A Nanobody Against an Anti-Anti-Sigma Factor from Leptospira

The target is an anti-anti-sigma factor from an unclassified Leptospira.

Target sequence: MLVEFIQENDHLLISIMDDIMMDNSREFYIEFERIFVDERVSVKTLSLNFGEVRFMDSSGIGAIIKCTNKVKEEGINIIVFNLNKTLYSVFRLSGLQNILETLELDTFRERFPEFKPYLSKYND
Starting nanobody, the first template, with each chain numbered sequentially: QVQLVESGGGLAKPGGSLRLSCVATGTDVSTSFVGWYRQAPGKDRELVAEILTDETINYADSVKGRFTISRDDAKNAVYLQMSDLKSEDTAVYYCNIIVFKVGGGKVDEDDYWGQGTRVTVSS

In silico complex, binder last:
């Protein structure tokens, strides 16, 4: 499984568990879509955790754009957090910050304390 | 209108070198994803090398250490320096540029492709 998920109230957290590259970007999108279709009725906010993602190629970025567009078509807020410096730069320079909110890990944990138990692996 | 013109392909012997060039008009390579793909007869098109908007460079495993991608912003051009060529490098090579367009609450990707330049590696 390339993704794991947990829902608290009307907020769906999806954690990406590996790099998203040409060889797995289609599988990633399929797994994301299955979760999203099943859960979207009760969801007002969707957050993507990139804490395990070190690299993405152009195919991976394309898959994230497709996911983001699909979420926004349903009127659901989308948040991205835990990006490394390289991925943050690619997101900003590719214009993704115009359609999604990007948060640092600490800001995310303060704003959504209900997810702290699921993010303890990133404590340091 | 975006146009991409590739050049530099041809015939090489194993162990040889070629330099591919791609000159773009109608868009700015420095604000796009730029890359080289290749397609051998009977096979799917595959990524060879790319430069992302933050200048991160990715290579296919099969070409790491042998090929180098670069970009010249003043000439609006993308290059692929190919060294230690092997018979499995035989393919048509395509320049690719991905332009991001933001609007209407969406980000769209516009893909542009050159016509391709042939590379043949044979003894």

Every structure and every binding outcome here is computed by a structure prediction model; no assay has measured any of them.

1. Take three changes in CDR2 of the binder: E50Y, T53F and D54F. In the template, E50 hydrogen-bonds to the target's S58, side chain and backbone, though it sits near the like-charged D57. T53 packs on L93 and hydrogen-bonds to S94, while D54 lies against S89 and V90. Is a colleague right to think this design binds more poorly than the template?

Prediction: yes, and by a wide margin. The model finds no reliable placement for the three new side chains, and the template stays. Three bulky aromatic rings probably crowd a surface that had held smaller, polar residues.

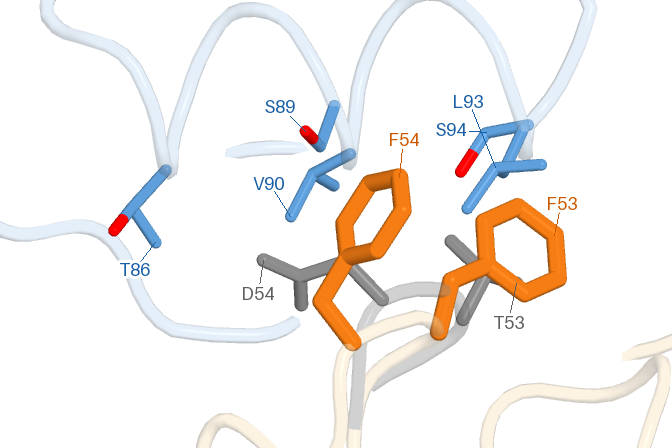
Close-up of T53F and D54F on the template's pose, with old side chains gray, new ones orange, and target residues including S89, V90 and L93 blue. Here and below, any dashes link polar atoms that lie close in one sampled model; only those that persist from model to model count as bonds in the text.

2. Now E50P in CDR2 is paired with F100L in CDR3. E50 makes the S58 hydrogen bonds we have just met, and F100 packs on the target's I65 and S94. Would you expect the pair to destabilise the complex?

Prediction: yes, the complex is likely destabilised, heavily. Neither new residue settles into a trustworthy position, so the template is unchanged. One likely factor is that proline's side chain cannot form the hydrogen bonds glutamate made, but the pair was tested together and the blame cannot be divided.

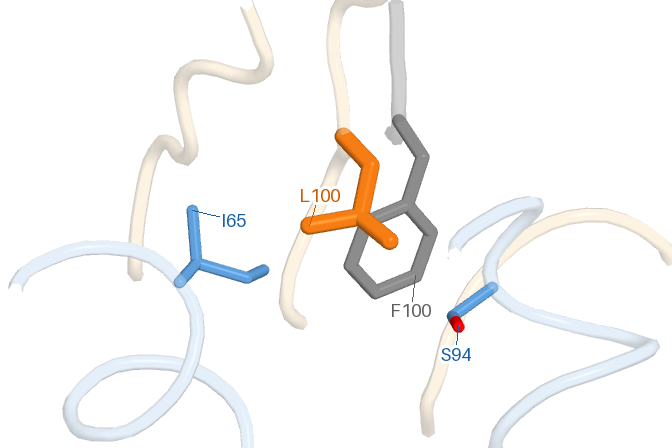
Close-up of F100L beside the target's I65 and S94.

3. Next come T53L, F100V and V107D. T53 touches L93 and S94, and F100 touches I65 and S94. V107, in CDR3, packs on the target's I65, L96 and I99, and its backbone hydrogen-bonds to N69. Is this a gain-of-affinity set?

Prediction: no, it reduces affinity greatly. The interface can no longer be modelled with confidence, and the template is kept. Aspartate probably suits position 107 badly, since it brings a negative charge among three hydrophobic target residues.

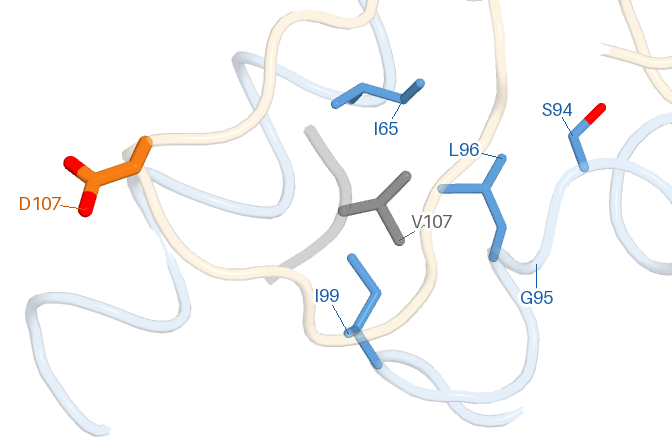
Close-up of V107D on the template's pose, near the target's I65, L96 and I99.

4. Back to CDR2, with L52W, T53I and D54V. L52 packs on the target's S58 and V90, T53 on L93 with a hydrogen bond to S94, and D54 on S89 and V90. Does this design bind more poorly than the template, as a colleague supposes?

Prediction: yes, the colleague is right, and the loss is large. None of the three replacements has a dependable pose, and the template carries on. Tryptophan is much larger than leucine and may not fit the space beside S58 and V90.

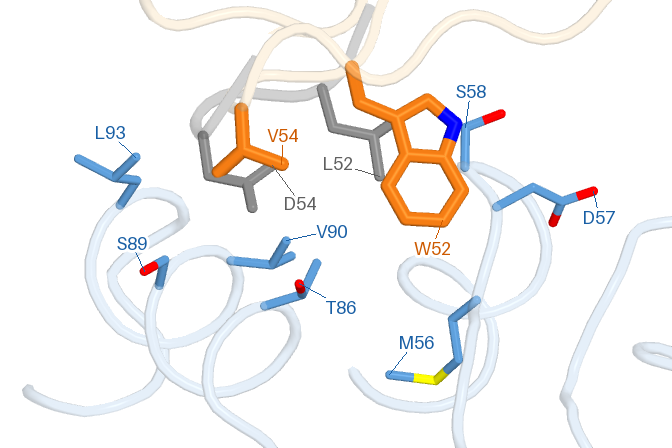
Close-up of L52W and D54V, with target residues including S58, S89 and V90.

5. Three changes late in CDR3: G105N, K106T and D111S. G105 only grazes the target's K72 and I99, K106 packs on N69, and D111 has no lasting contact with the target. Would you expect them to destabilise the complex?

Prediction: no, the complex is likely stabilised, a plain improvement. N105 now packs on K72 and hydrogen-bonds to it, T106 still rests on N69, and S111 remains out of contact. Elsewhere F33 gains L93, while E50 loses its packing on S58 and T53 loses both L93 and S94. Asparagine's polar side chain, where glycine had none, probably helps. All three changes enter the template.

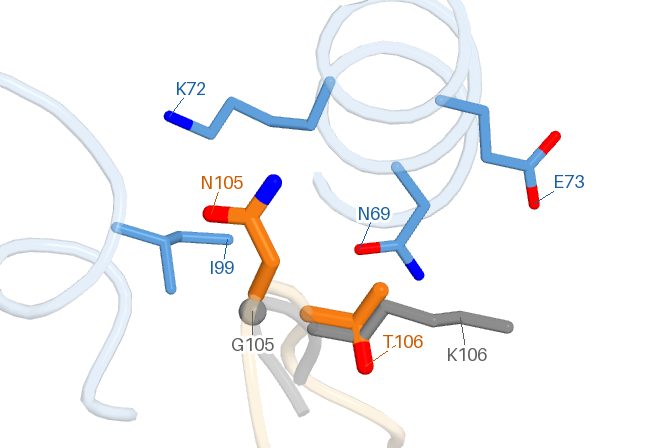
Close-up of G105N and K106T, with the target's N69 and K72.

6. On this new template, try F100Q, N105D and V107Y. F100 now packs on the target's I61, I65 and S94. N105 holds K72, and V107 keeps I65, L96, I99 and its backbone hydrogen bond to N69. Is this a gain-of-affinity design?

Prediction: no, affinity falls sharply. The new side chains cannot be placed with any certainty, and the template survives intact. Glutamine is polar, so it is probably a poor partner for I61 and I65.

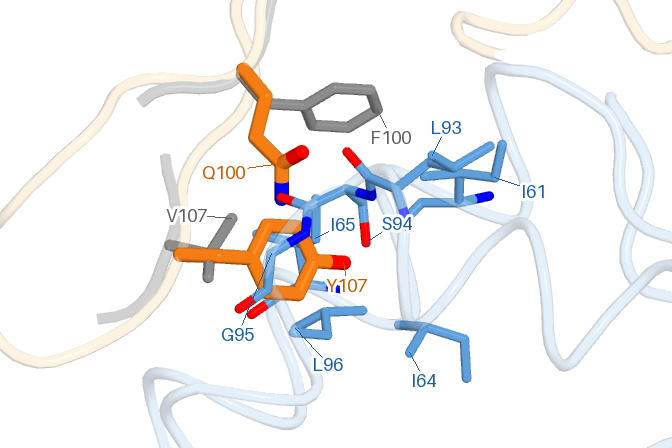
Close-up of F100Q and V107Y on the template's pose, with target residues including I61, I65 and L96.

7. Consider D54H, N105E and E109L. In this template D54 forms a salt bridge with the target's R92 and packs on L93, N105 packs on and hydrogen-bonds to K72, and E109 packs on I65. Does the design bind more poorly, as a colleague believes?

Prediction: no, binding is comparable, so the template is not replaced. H54 loses steady contact with the target, E105 still packs on K72, and L109 still packs on I65. Glutamate's negative charge suits the positive K72, which may help offset the lost salt bridge.

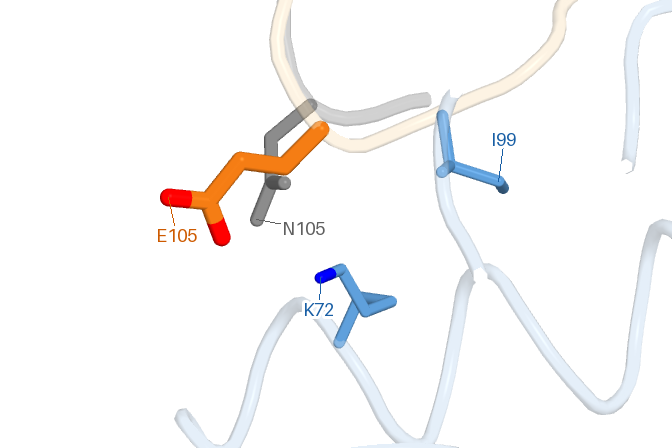
Close-up of N105E beside the target's K72 and I99.

8. Here are N96Y, I98V and G104R, all in CDR3. N96 makes slight contact with the target's S58, I98 packs on that same serine, and G104 just reaches I99. Would these changes destabilise the complex?

Prediction: yes, it is likely destabilised, and severely. No convincing pose emerges, and the template holds. The modest contacts at stake do not explain so large a drop by themselves. Arginine, large and charged where glycine had no side chain, is one plausible cause.

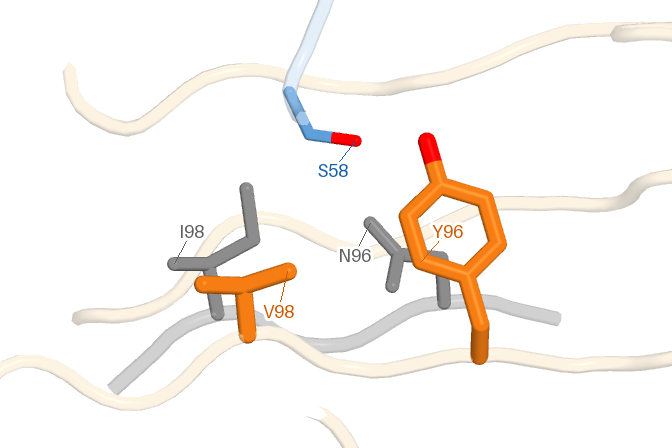
Close-up of N96Y and I98V near the target's S58.

9. Now F33H in CDR1, with D54E and V107T. F33 packs on the target's I61, V90 and L93. D54 has its salt bridge with R92, and V107 sits among I65, L96 and I99. Is this a gain-of-affinity combination?

Prediction: no, it reduces affinity by a large amount. The contacts of the new residues cannot be read reliably, and the template remains. Histidine and threonine are both more polar than the residues they replace, which probably suits these hydrophobic neighbours poorly.

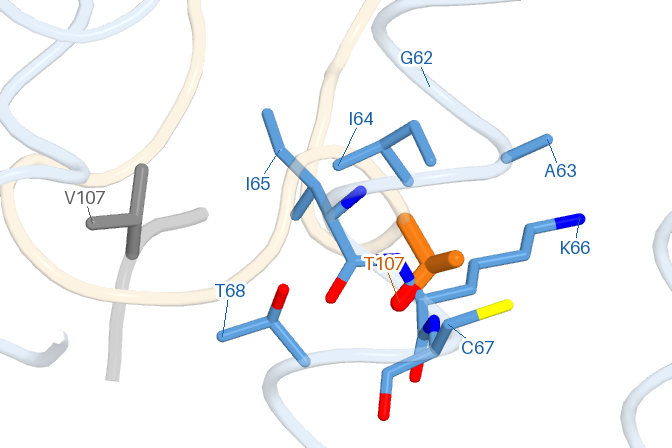
Close-up of V107T on the template's pose, with target residues including I64 and I65.

10. Try D54V, V107R and E109D. D54 bridges to the target's R92, V107 packs on I65, L96 and I99, and E109 packs on I65. A colleague expects weaker binding than the template's. Do you agree?

Prediction: yes, binding is much weaker. The model commits to no position for the new side chains, and the template is retained. Arginine probably fares badly at 107 because it puts a charge among hydrophobic residues.

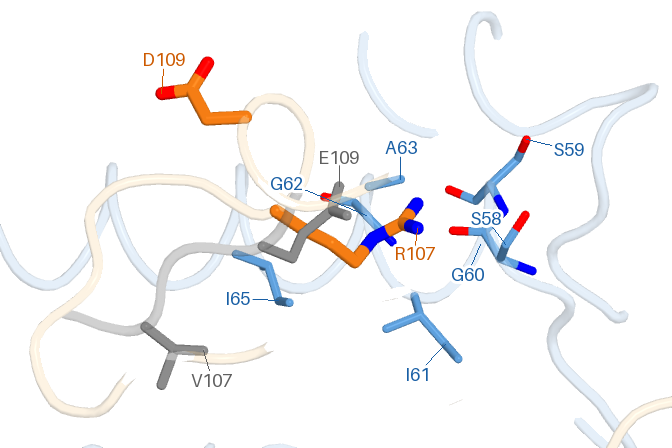
Close-up of V107R and E109D on the template's pose, with target residues including I61 and I65.

11. Three isoleucines together: E50I, F100I and V107I. E50 in this template makes only light contact with the target's F55. F100 packs on I61, I65 and S94, and V107 on I65, L96 and I99. Would you expect a less stable complex?

Prediction: yes, the complex is likely destabilised, again by a large margin, and the template stays. Yet this time the contacts can be read. I50 packs on F55, I100 keeps I65 and S94 but loses I61, and I107 keeps everything, including the backbone hydrogen bond to N69. Elsewhere F33 loses V90, V102 loses N98 and N105 loses K72, while F33 gains S94, L47 gains M21 and N96 gains a hydrogen bond to S58. These mixed shifts do not account for the size of the loss.

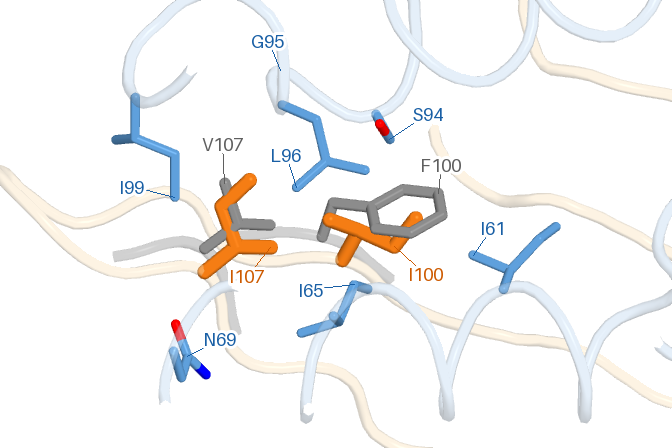
Close-up of F100I and V107I, with target residues including I61, I65, L96 and I99.

12. Next, T56V in CDR2 with F100L and D110Y in CDR3. Neither T56 nor D110 has a steady target contact in this template, while F100 packs on the target's I61, I65 and S94. Is this a gain-of-affinity set?

Prediction: yes, affinity improves clearly. V56 now packs on T86 and V90, L100 keeps I65 and S94 but not I61, and Y110 stays out of contact. E50 regains packing on S58 and adds D57, and T53 regains L93. Valine, more hydrophobic than threonine, probably suits V90, though no single change can claim the gain. All three join the template.

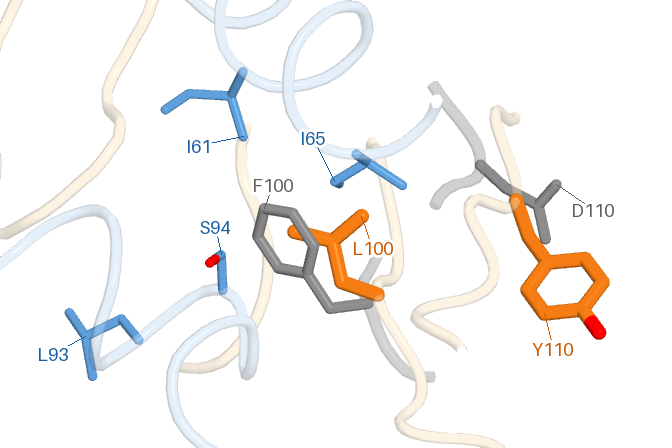
Close-up of F100L and D110Y, with the target's I61, I65, L93 and S94.

13. Consider N58H, V102I and N105L. N58 hydrogen-bonds to the backbone of the target's M56, V102 packs on G95 and N98, and N105 packs on K72 and hydrogen-bonds to its side chain and backbone. Is a colleague right to predict poorer binding?

Prediction: no, binding is comparable, and the template is kept. H58 packs on F55 instead, I102 moves to I99, and L105 keeps K72 without the hydrogen bonds. F33 gains S94, L52 gains I61 and T106 gains E73, while L100 loses S94. The new packing may roughly balance the lost polar contacts.

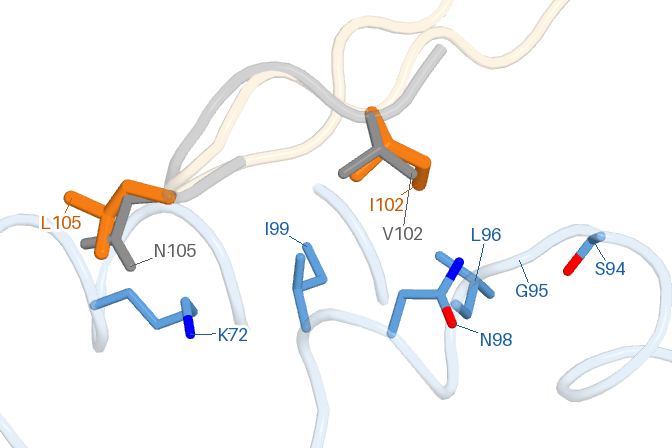
Close-up of V102I and N105L, with target residues including K72, N98 and I99.

14. Now F33Q, L52Y and N105H. F33 packs on the target's S58, I61 and V90, L52 on D57, S58 and V90, and N105 holds K72 as before. Would this destabilise the complex?

Prediction: yes, it is likely destabilised, and strongly. The replacements have no settled pose, and the template goes forward unchanged. Glutamine is polar and lacks an aromatic ring, so it probably replaces F33 poorly beside I61 and V90.

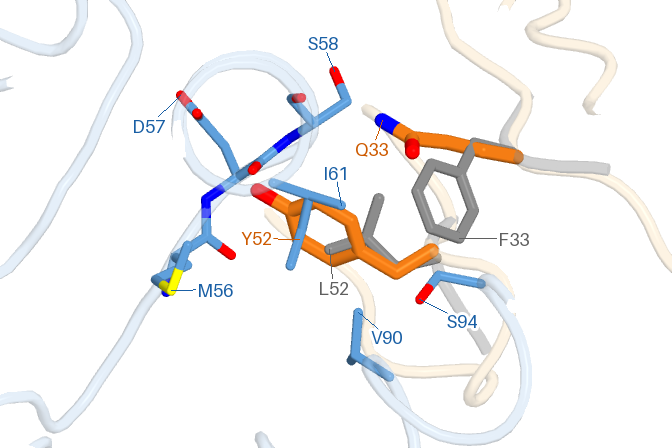
Close-up of F33Q and L52Y on the template's pose, with target residues including S58, I61 and V90.

15. Two changes restore starting residues: L100F and T106K. L100 packs on the target's I65 and S94, and T106 packs on N69. Is this a gain-of-affinity pair?

Prediction: yes, affinity improves plainly. F100 keeps I65 and S94 and adds L93, while K106 still packs on N69. T53 gains S89, but Y37 loses M22, E50 loses D57 and N105 loses its side-chain hydrogen bond to K72. The larger aromatic side chain probably offers more hydrophobic surface to the target. Both changes enter the template.

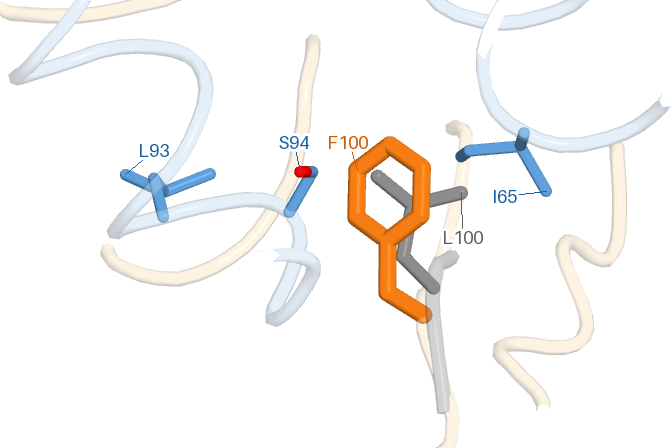
Close-up of L100F, with the target's I65, L93 and S94.

16. Take E50Y, F100L and E109K. E50 hydrogen-bonds to the target's S58, side chain and backbone, F100 packs on I65, L93 and S94, and E109 lightly touches G62 and I65. A colleague says this design binds more poorly than the template. True?

Prediction: yes, far more poorly. The new contacts cannot be assigned with confidence, and the template stands. Tyrosine is bulkier than glutamate and lacks its charge, so it may not replace E50's contacts with S58.

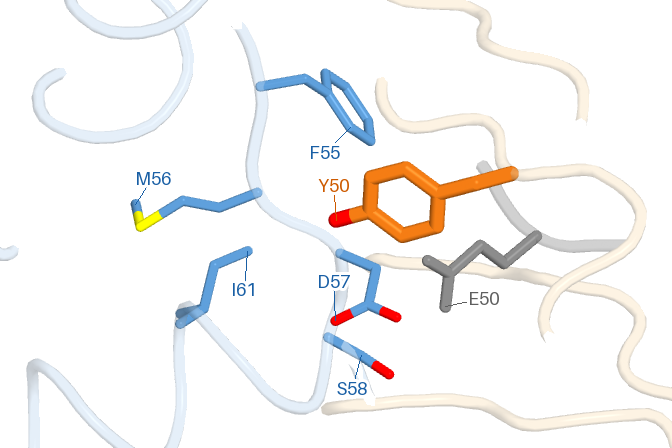
Close-up of E50Y, with target residues including D57 and S58.

17. Finally, T31D in CDR1 with V102A in CDR3. T31 grazes the target's L93, and V102 packs on G95 and N98. Would you expect the pair to destabilise the complex?

Prediction: no, stability likely stays the same, and the template is not replaced. D31 still grazes L93, and A102 still packs on G95 and N98. Alanine is smaller, but it evidently keeps the modelled contacts.

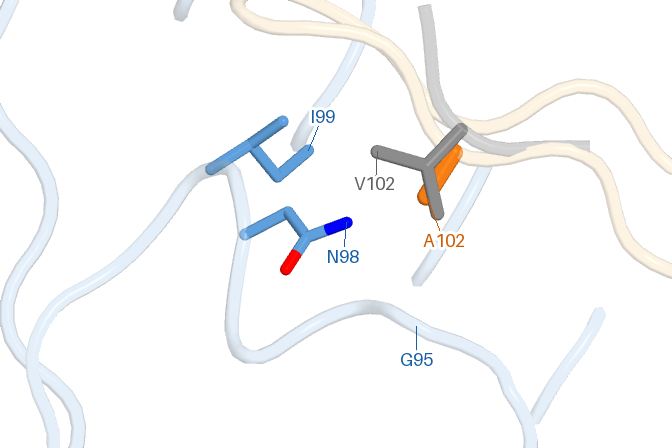
Close-up of V102A, with the target's G95, N98 and I99.

The best design is therefore the template from paragraph 15. It differs from the start by T56V, G105N, D110Y and D111S, and its predicted binding is far better.

Final sequence: QVQLVESGGGLAKPGGSLRLSCVATGTDVSTSFVGWYRQAPGKDRELVAEILTDEVINYADSVKGRFTISRDDAKNAVYLQMSDLKSEDTAVYYCNIIVFKVGGNKVDEYSYWGQGTRVTVSS

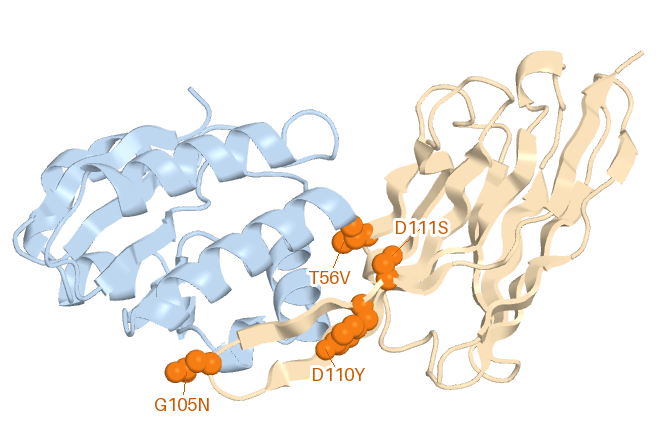
The whole final complex, with the target pale blue, the binder pale orange, and the side chains that differ from the start shown as orange spheres.

What does this target want from a binder? The predictions favor a hydrophobic core: F33, L52 and V56 around the target's V90, F100 on I65 and L93, and V107 among I65, L96 and I99. At 33, both polar replacements came in failing sets. At 52, so did both larger aromatics. At 100, phenylalanine looks the safest choice, although leucine appeared in one improved design. At 107, keep valine: charged, polar and larger replacements all sat in losing designs, though always with other changes.

Keep E50, which hydrogen-bonds to S58 despite its like-charged neighbour D57; tyrosine, proline and isoleucine all came with large losses. Keep T53 too, since no design with a hydrophobic replacement there held up.

Other places are more forgiving. Position 102 accepts alanine or isoleucine, and 105 accepts asparagine, glutamate or leucine against K72, although aspartate and histidine appeared in failing sets. At 106, lysine and threonine both pack on N69. D54 is less clear: histidine was tolerated once, but phenylalanine, valine and glutamate came in losing sets. Because nearly every change travelled with others, treat these as leanings to test one at a time.